# Fitting a minibinder to ribosomal protein uS15

The surface this binder covers is mostly helical, mixing leucine, isoleucine and valine with polar and positively charged side chains. It belongs to the target, the bacterial small ribosomal subunit protein uS15.

Target sequence: MSQIDKKAVREKFQRHASDTGSSEVQIALLSKRIELLTDHLKTHKKDHSSRYGLIKMVSARRRLLDYLKKNDEERYKQVIGALLIRR

Starting minibinder, 73 residues: SNKEELEQVVKDLKDLLAKMKASESKHLRKTGREVAKLLSEIMGAEGGSPKTKLMQVSEAYNIAKMIYEELQQ

Predicted complex (target, then binder):
């Protein structure tokens, strides 16, 4: 009897507190950090450590986008659309 | 078309990476290897349309080009 209620609750939690929501936030944060670090490097040519970090952040964002596409394609499309429009 | 633009940017990036990997600068050589891994991840994944891949490869190209021009000079 009560096991049906647990399934419905689980589905609602997935919509409200899903990993894809966290991934969307992380993608947005990484996109901003990539932008800021790219601008930083225009004036700090000798900061090689930050260059390697920039490439790592771009790679991490790519992996999060792959995760998002696999687990929530509708949200993936929204995120991709936002990235294309803003930059 | 986005597919044609993607093919062109990939070619341009591969040419640039070859120059970076052949550079006397260890930093350009390392950057070239890391960006090459990123390019392979973008193109090898079935994760996006040509438009999406174009965006990602273009960003990688612009970053690599910025680094190459500033360190090569």
């Amino acid at each position: 009897m009560s096991q049906i209620d647990k399934k419905a609750v689980r589905e609602k939690f997935q919509r409200h507190a899903s990993d894809t929501g966290s991934s969307e936030v992380q993608i947005a944060l990484l996109s901003k950090r990539i932008e800021l670090l790219t601008d930083h490097l225009k004036t700090h040519k000798k900061d090689h450590s930050s260059r390697y970090g920039l490439i790592k952040m771009v790679s991490a964002r790519r992996r999060l986008l792959d995760y998002l596409k696999k687990n929530d394609e509708e949200r993936y499309k929204q995120v991709i659309g936002a990235l294309l429009i803003r930059r | 078309s986005n597919k044609e633009e993607l093919e062109q940017v990939v070619k341009d990036l591969k040419d640039l990476l070859a120059k970076m990997k052949a550079s006397e600068s260890k930093h350009l050589r390392k950057t070239g290897r890391e960006v090459a891994k990123l390019l392979s991840e973008i193109m090898g994944a079935e994760g996006g349309s040509p438009k999406t891949k174009l965006m990602q490869v273009s960003e990688a190209y612009n970053i690599a080009k910025m680094i190459y021009e500033e360190l090569q000079q």

Every structure and binding outcome here is computed rather than measured. Each candidate applies its edits to the best design so far and is compared with it.

## 1. I67→F

Problem: If you try I67→F in the binder's third helix, what outcome for binding do you anticipate?

Solution: I67→F brings a predicted improvement and is carried forward. The starting design cannot be placed reliably on the target, whereas F67 rests against target L41, R51 and I55. Its broad ring probably supplies a hydrophobic anchor.

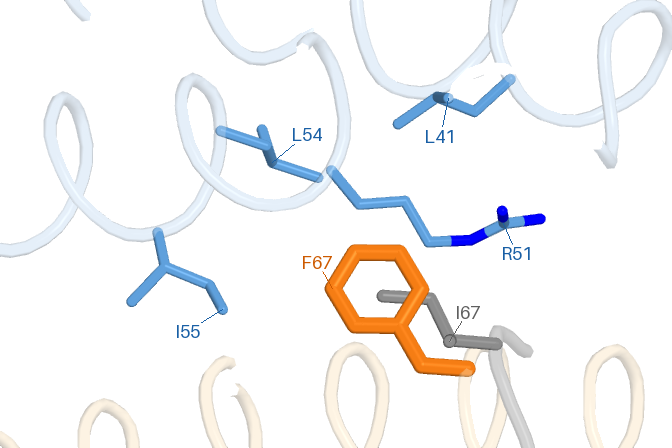
I67→F, with the old side chain in gray, the new one in orange, and target L41, R51, L54 and I55 in blue. Dashes in these pictures mark polar contacts in a single prediction; only those that persist from model to model count as bonds in the text.

## 2. E34→M

Problem: How do you predict E34→M, in helix 2, affects complex formation?

Solution: Complex formation is predicted to be favoured, so E34→M stays. Glutamate touches target I55, while methionine also reaches Y52 and K56. A flexible, nonpolar chain seems to suit this patch, although binder I42 loses its packing against target R62.

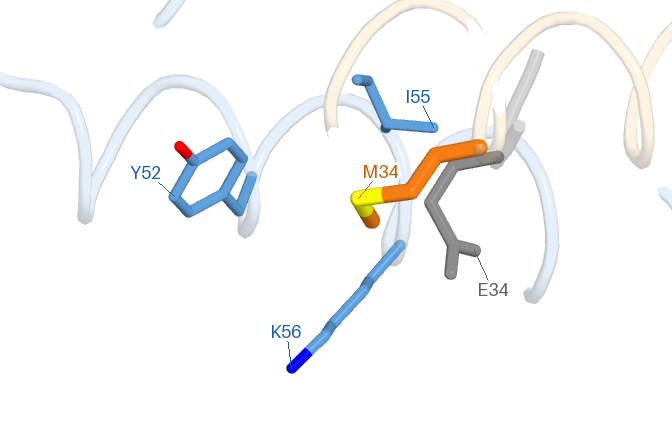
E34→M beside target Y52, I55 and K56.

## 3. G47→L and F67→M

Problem: Is binding preserved, improved or reduced following G47→L, in a loop, together with F67→M?

Solution: Predicted binding is reduced, and both edits are dropped. Glycine only grazes target K69, whereas L47 lies against it and forms a backbone hydrogen bond. M67 keeps target R51 and I55 but loses L41. Losing either the ring or glycine's flexibility could be responsible.

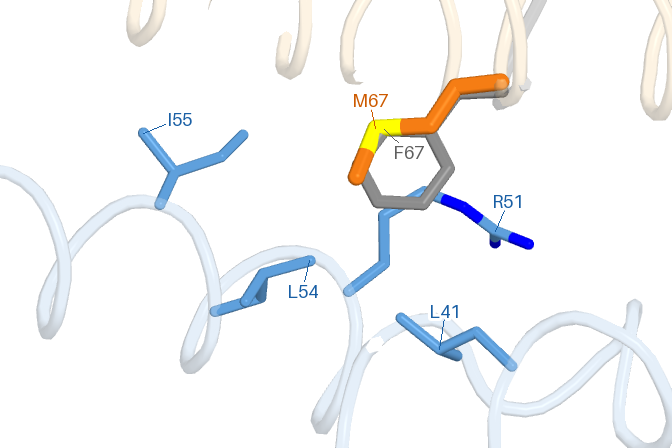
F67→M with target L41, R51, L54 and I55.

## 4. L38→F

Problem: In your view, does L38→F, in helix 2, leave the target bound more firmly?

Solution: No, far less firmly in the prediction, so leucine stays. Both side chains contact target V58 and S59, and phenylalanine adds R62. The added contact does not explain the decline; the ring may fit poorly here.

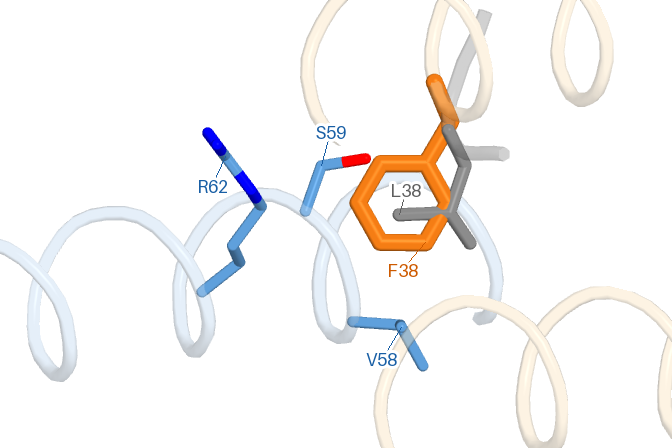
L38→F near target V58, S59 and R62.

## 5. H27→M and M66→Y

Problem: Will the target be bound less tightly after H27→M in helix 2 and M66→Y in helix 3?

Solution: Yes, far less tightly as modelled, and neither edit is kept. Beforehand, H27 touches target H48 and hydrogen-bonds to Y52, while M66 meets target T38. Afterwards, no dependable binding arrangement emerges. The paired edits leave their separate effects unresolved.

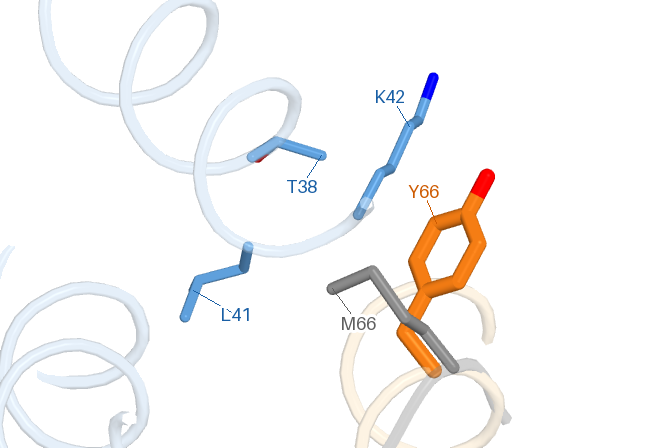
M66→Y, laid onto the earlier design's pose, with target T38, L41 and K42.

## 6. I63→F

Problem: Does the variant with I63→F, in helix 3, hold on to the target more tightly?

Solution: Seemingly not; its predicted grip stays similar, and isoleucine remains. I63 contacts target L54, and phenylalanine adds I34, T38 and V58. However, binder F67 loses target L41, so gains and losses may cancel.

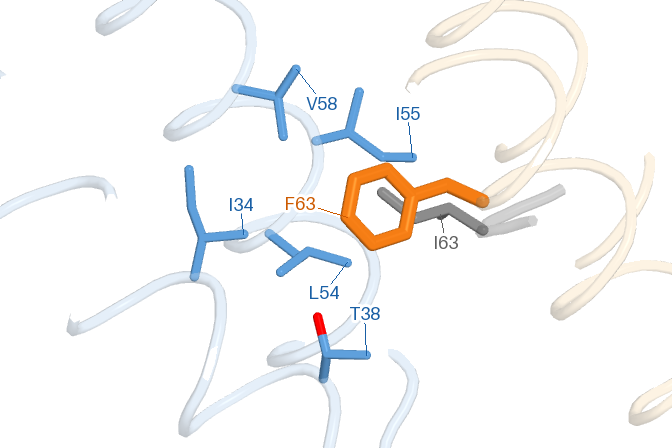
I63→F among target I34, T38, L54, I55 and V58.

## 7. K30→E

Problem: What do you anticipate for binding after K30→E in helix 2?

Solution: A predicted decline, so lysine stays. Both residues lie against target Y52, and binder I42 regains target R62, so the contacts do not reveal why reversing the charge hurts.

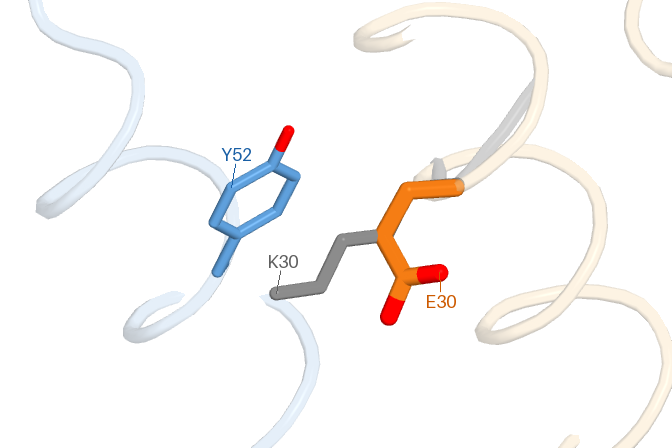
K30→E next to target Y52.

## 8. H27→N and M34→W

Problem: Can you predict the effect of H27→N with M34→W on complex formation?

Solution: It is predicted to be strongly disfavoured, and the pair is discarded. H27 ordinarily engages target H48 and Y52, and M34 covers target Y52, I55 and K56, but this candidate's placement is uncertain. Asparagine may be too short, tryptophan too bulky, or both.

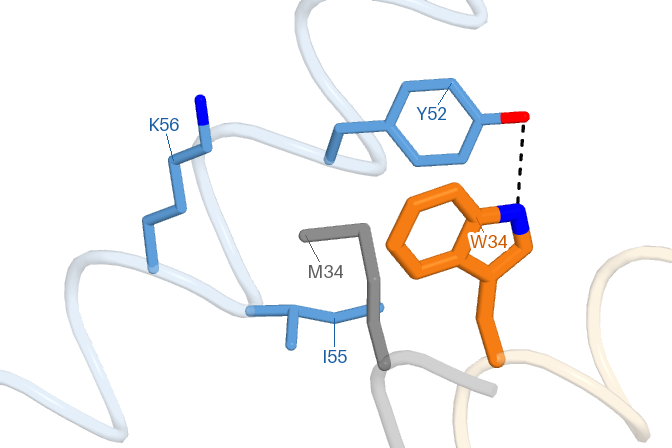
M34→W with target Y52, I55 and K56.

## 9. H27→Y

Problem: Following H27→Y alone, is binding preserved, improved or reduced?

Solution: Computed binding is greatly reduced, so histidine stays. Tyrosine still touches target H48 but lacks histidine's hydrogen bond to target Y52. Histidine's compact, polar ring probably matters, which also fits both paired candidates that replace it.

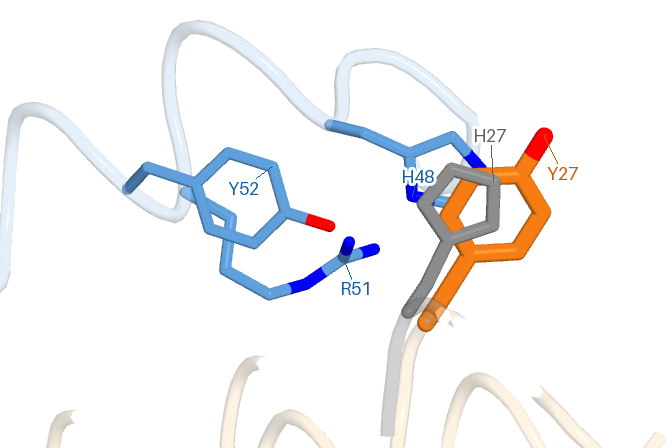
H27→Y beside target H48, R51 and Y52.

## 10. E59→M

Problem: Do you think E59→M, in helix 3, leaves the target bound more firmly than the best design so far does?

Solution: No, less firmly by prediction, and glutamate is retained. Its salt bridge with target R61 gives way to packing against V58 and R61. Nonpolar contact apparently does not make up for the lost charge pair.

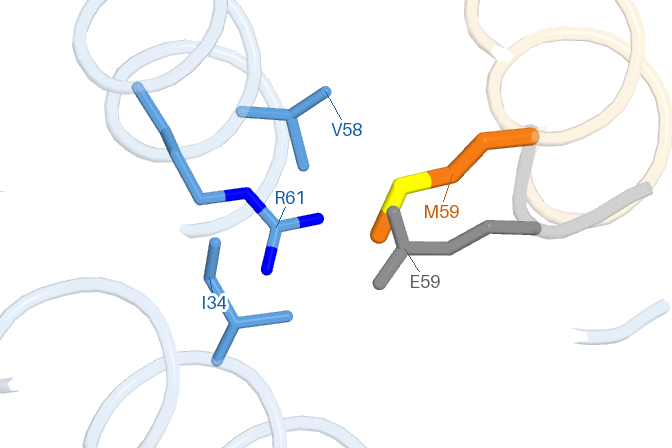
E59→M near target I34, V58 and R61.

## 11. K30→Y

Problem: Will the target be bound less tightly after K30→Y?

Solution: Yes, modelled binding is weaker, so the edit is dropped. Tyrosine meets target Y52 just as lysine does. As with glutamate, the contacts leave the preference for lysine unexplained.

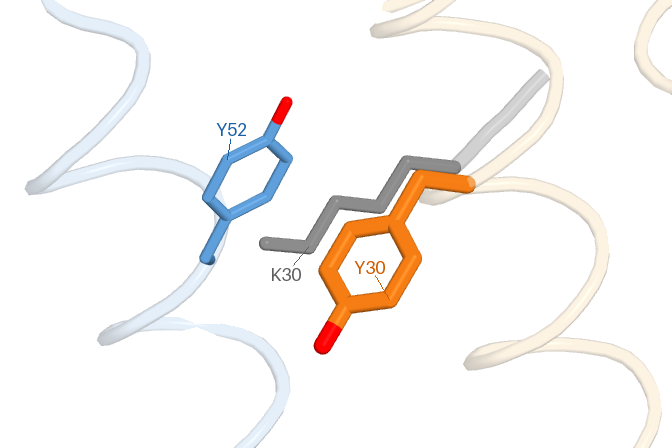
K30→Y alongside target Y52.

## 12. L38→V

Problem: Does the L38→V variant hold the target more tightly?

Solution: Seemingly not; its predicted grip loosens sharply, and leucine remains. Leucine sits against target V58 and S59, whereas the shorter valine only brushes I55 and S59. With phenylalanine also faring badly, the site appears to need leucine's particular reach and shape.

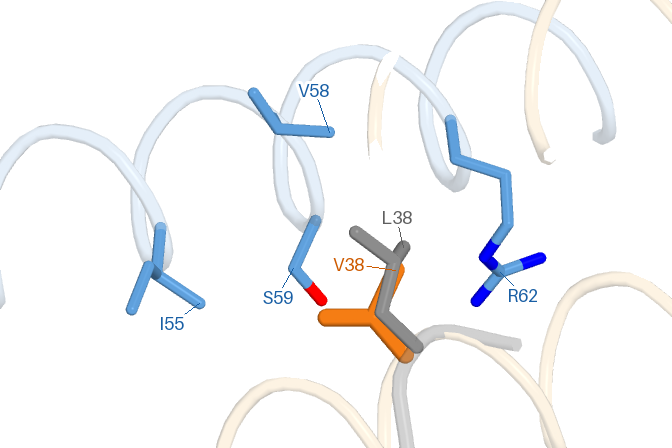
L38→V with target I55, V58, S59 and R62.

## 13. I42→R

Problem: If you try I42→R in helix 2, what do you expect for binding?

Solution: A large predicted decline, so isoleucine stays. I42 makes only glancing contact with target R62, yet with arginine the binder has no reliable placement. Repulsion between the positive charges is a plausible cause.

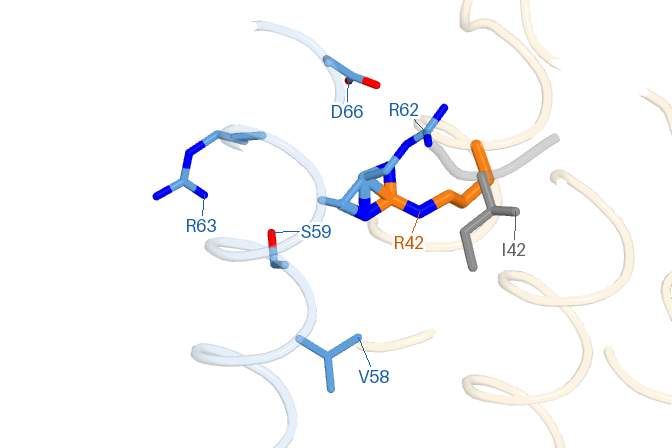
I42→R with target V58, S59, R62, R63 and D66.

## 14. T31→Q

Problem: What do you predict T31→Q, in helix 2, does to complex formation?

Solution: Complex formation is predicted to be strongly favoured, and T31→Q is carried forward. Threonine scarcely reaches target R51, Y52 and I55. Glutamine settles against them and hydrogen-bonds to H48 and R51, probably because its longer chain brings an amide within range. Binder F67 also gains a backbone hydrogen bond with target R51 while losing L41.

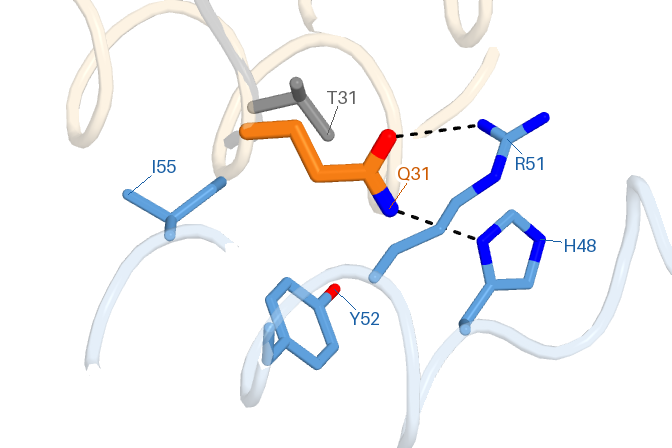
T31→Q among target H48, R51, Y52 and I55.

## 15. T52→K

Problem: Is binding preserved, improved or reduced by T52→K in the binder's third helix?

Solution: Reduced, by prediction, so the edit is set aside. Threonine skims target Y76 and I80, while lysine forms a salt bridge with target D66. Neighbouring binder K51 loses target L84, a cost that may outweigh the new charge pair.

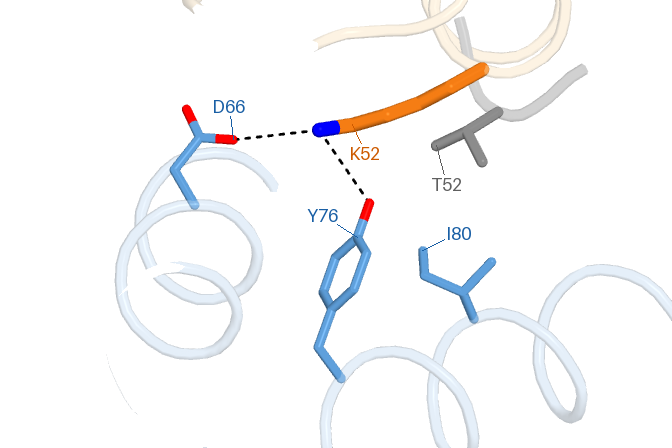
T52→K near target D66, Y76 and I80.

## 16. Q31→Y

Problem: What is your sense of whether Q31→Y leaves the target bound more firmly?

Solution: It is expected to be bound less firmly, so glutamine stays. Tyrosine preserves the hydrogen bond to target H48 and the packing against R51, Y52 and I55. However, target R51 loses its hydrogen bonds with binder positions 31 and 67, which likely explains the decline.

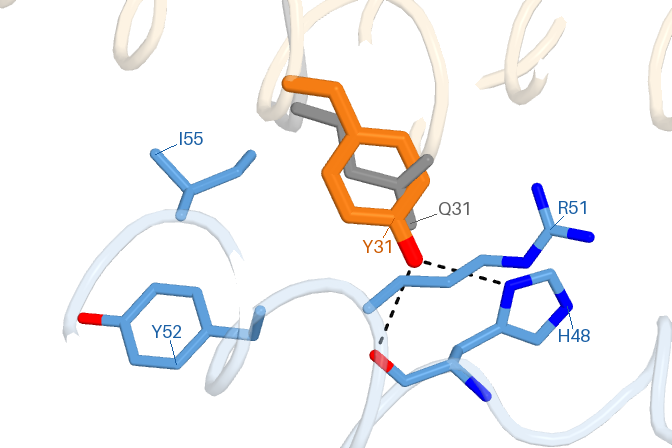
Q31→Y beside target H48, R51, Y52 and I55.

## 17. V35→L and T52→V

Problem: Will the target be bound less tightly after V35→L, in helix 2, combined with T52→V?

Solution: No, more tightly as modelled, and both edits are kept. L35 contacts target I55, as valine does. V52 rests against target I80, which threonine only grazes. Either edit could improve the hydrophobic fit, and neither is tested alone.

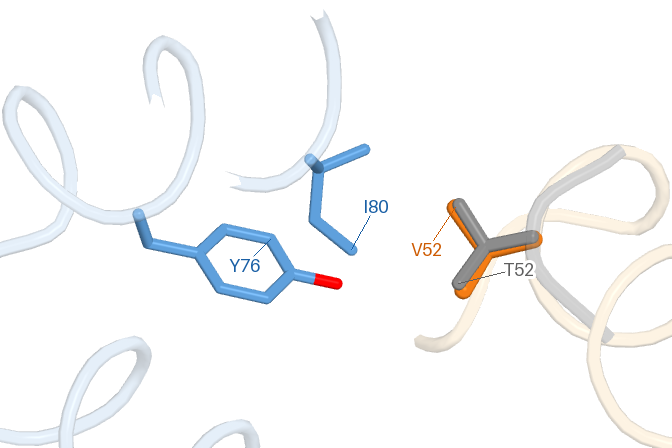
T52→V with target Y76 and I80.

## What this target wants

Candidate 17 is the overall best, combining T31→Q, E34→M, V35→L, T52→V and I67→F. Its interface is confidently modelled, and its predicted binding is far better than the starting design's.

Final sequence: SNKEELEQVVKDLKDLLAKMKASESKHLRKQGRMLAKLLSEIMGAEGGSPKVKLMQVSEAYNIAKMFYEELQQ

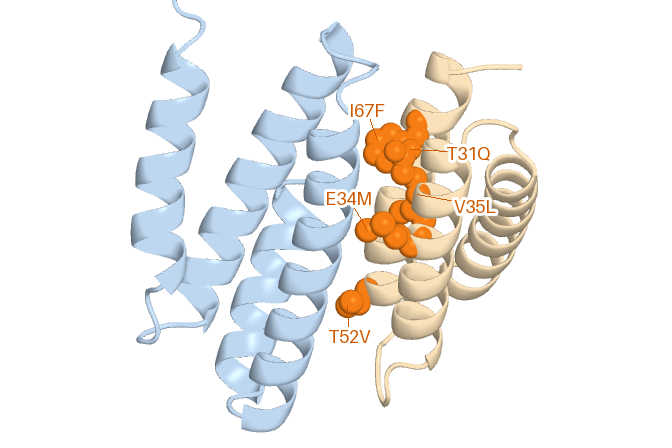
The final complex, with the target pale blue, the binder pale orange and side chains that differ from the start as orange spheres.

Around target I55, the predictions favour hydrophobic binder residues: an aromatic F67, a flexible M34 and L35, whose support is shared with V52 against target I80. Binder L38 covers target V58 and S59, while binder I63 meets target L54 and gains nothing evident from becoming phenylalanine.

They also favour well-placed polar groups. Binder Q31 hydrogen-bonds to target H48 and R51, binder H27 does so to target Y52, and binder E59 pairs with target R61. Lysine is the best residue tried at binder position 30.

The predictions argue against replacing binder H27, enlarging or shortening L38, trading Q31's hydrogen bonding or E59's charge for a less polar side chain, and placing arginine at 42 or lysine at 52. Across this surface, matching shape and chemistry appears to matter more than simply adding contacts.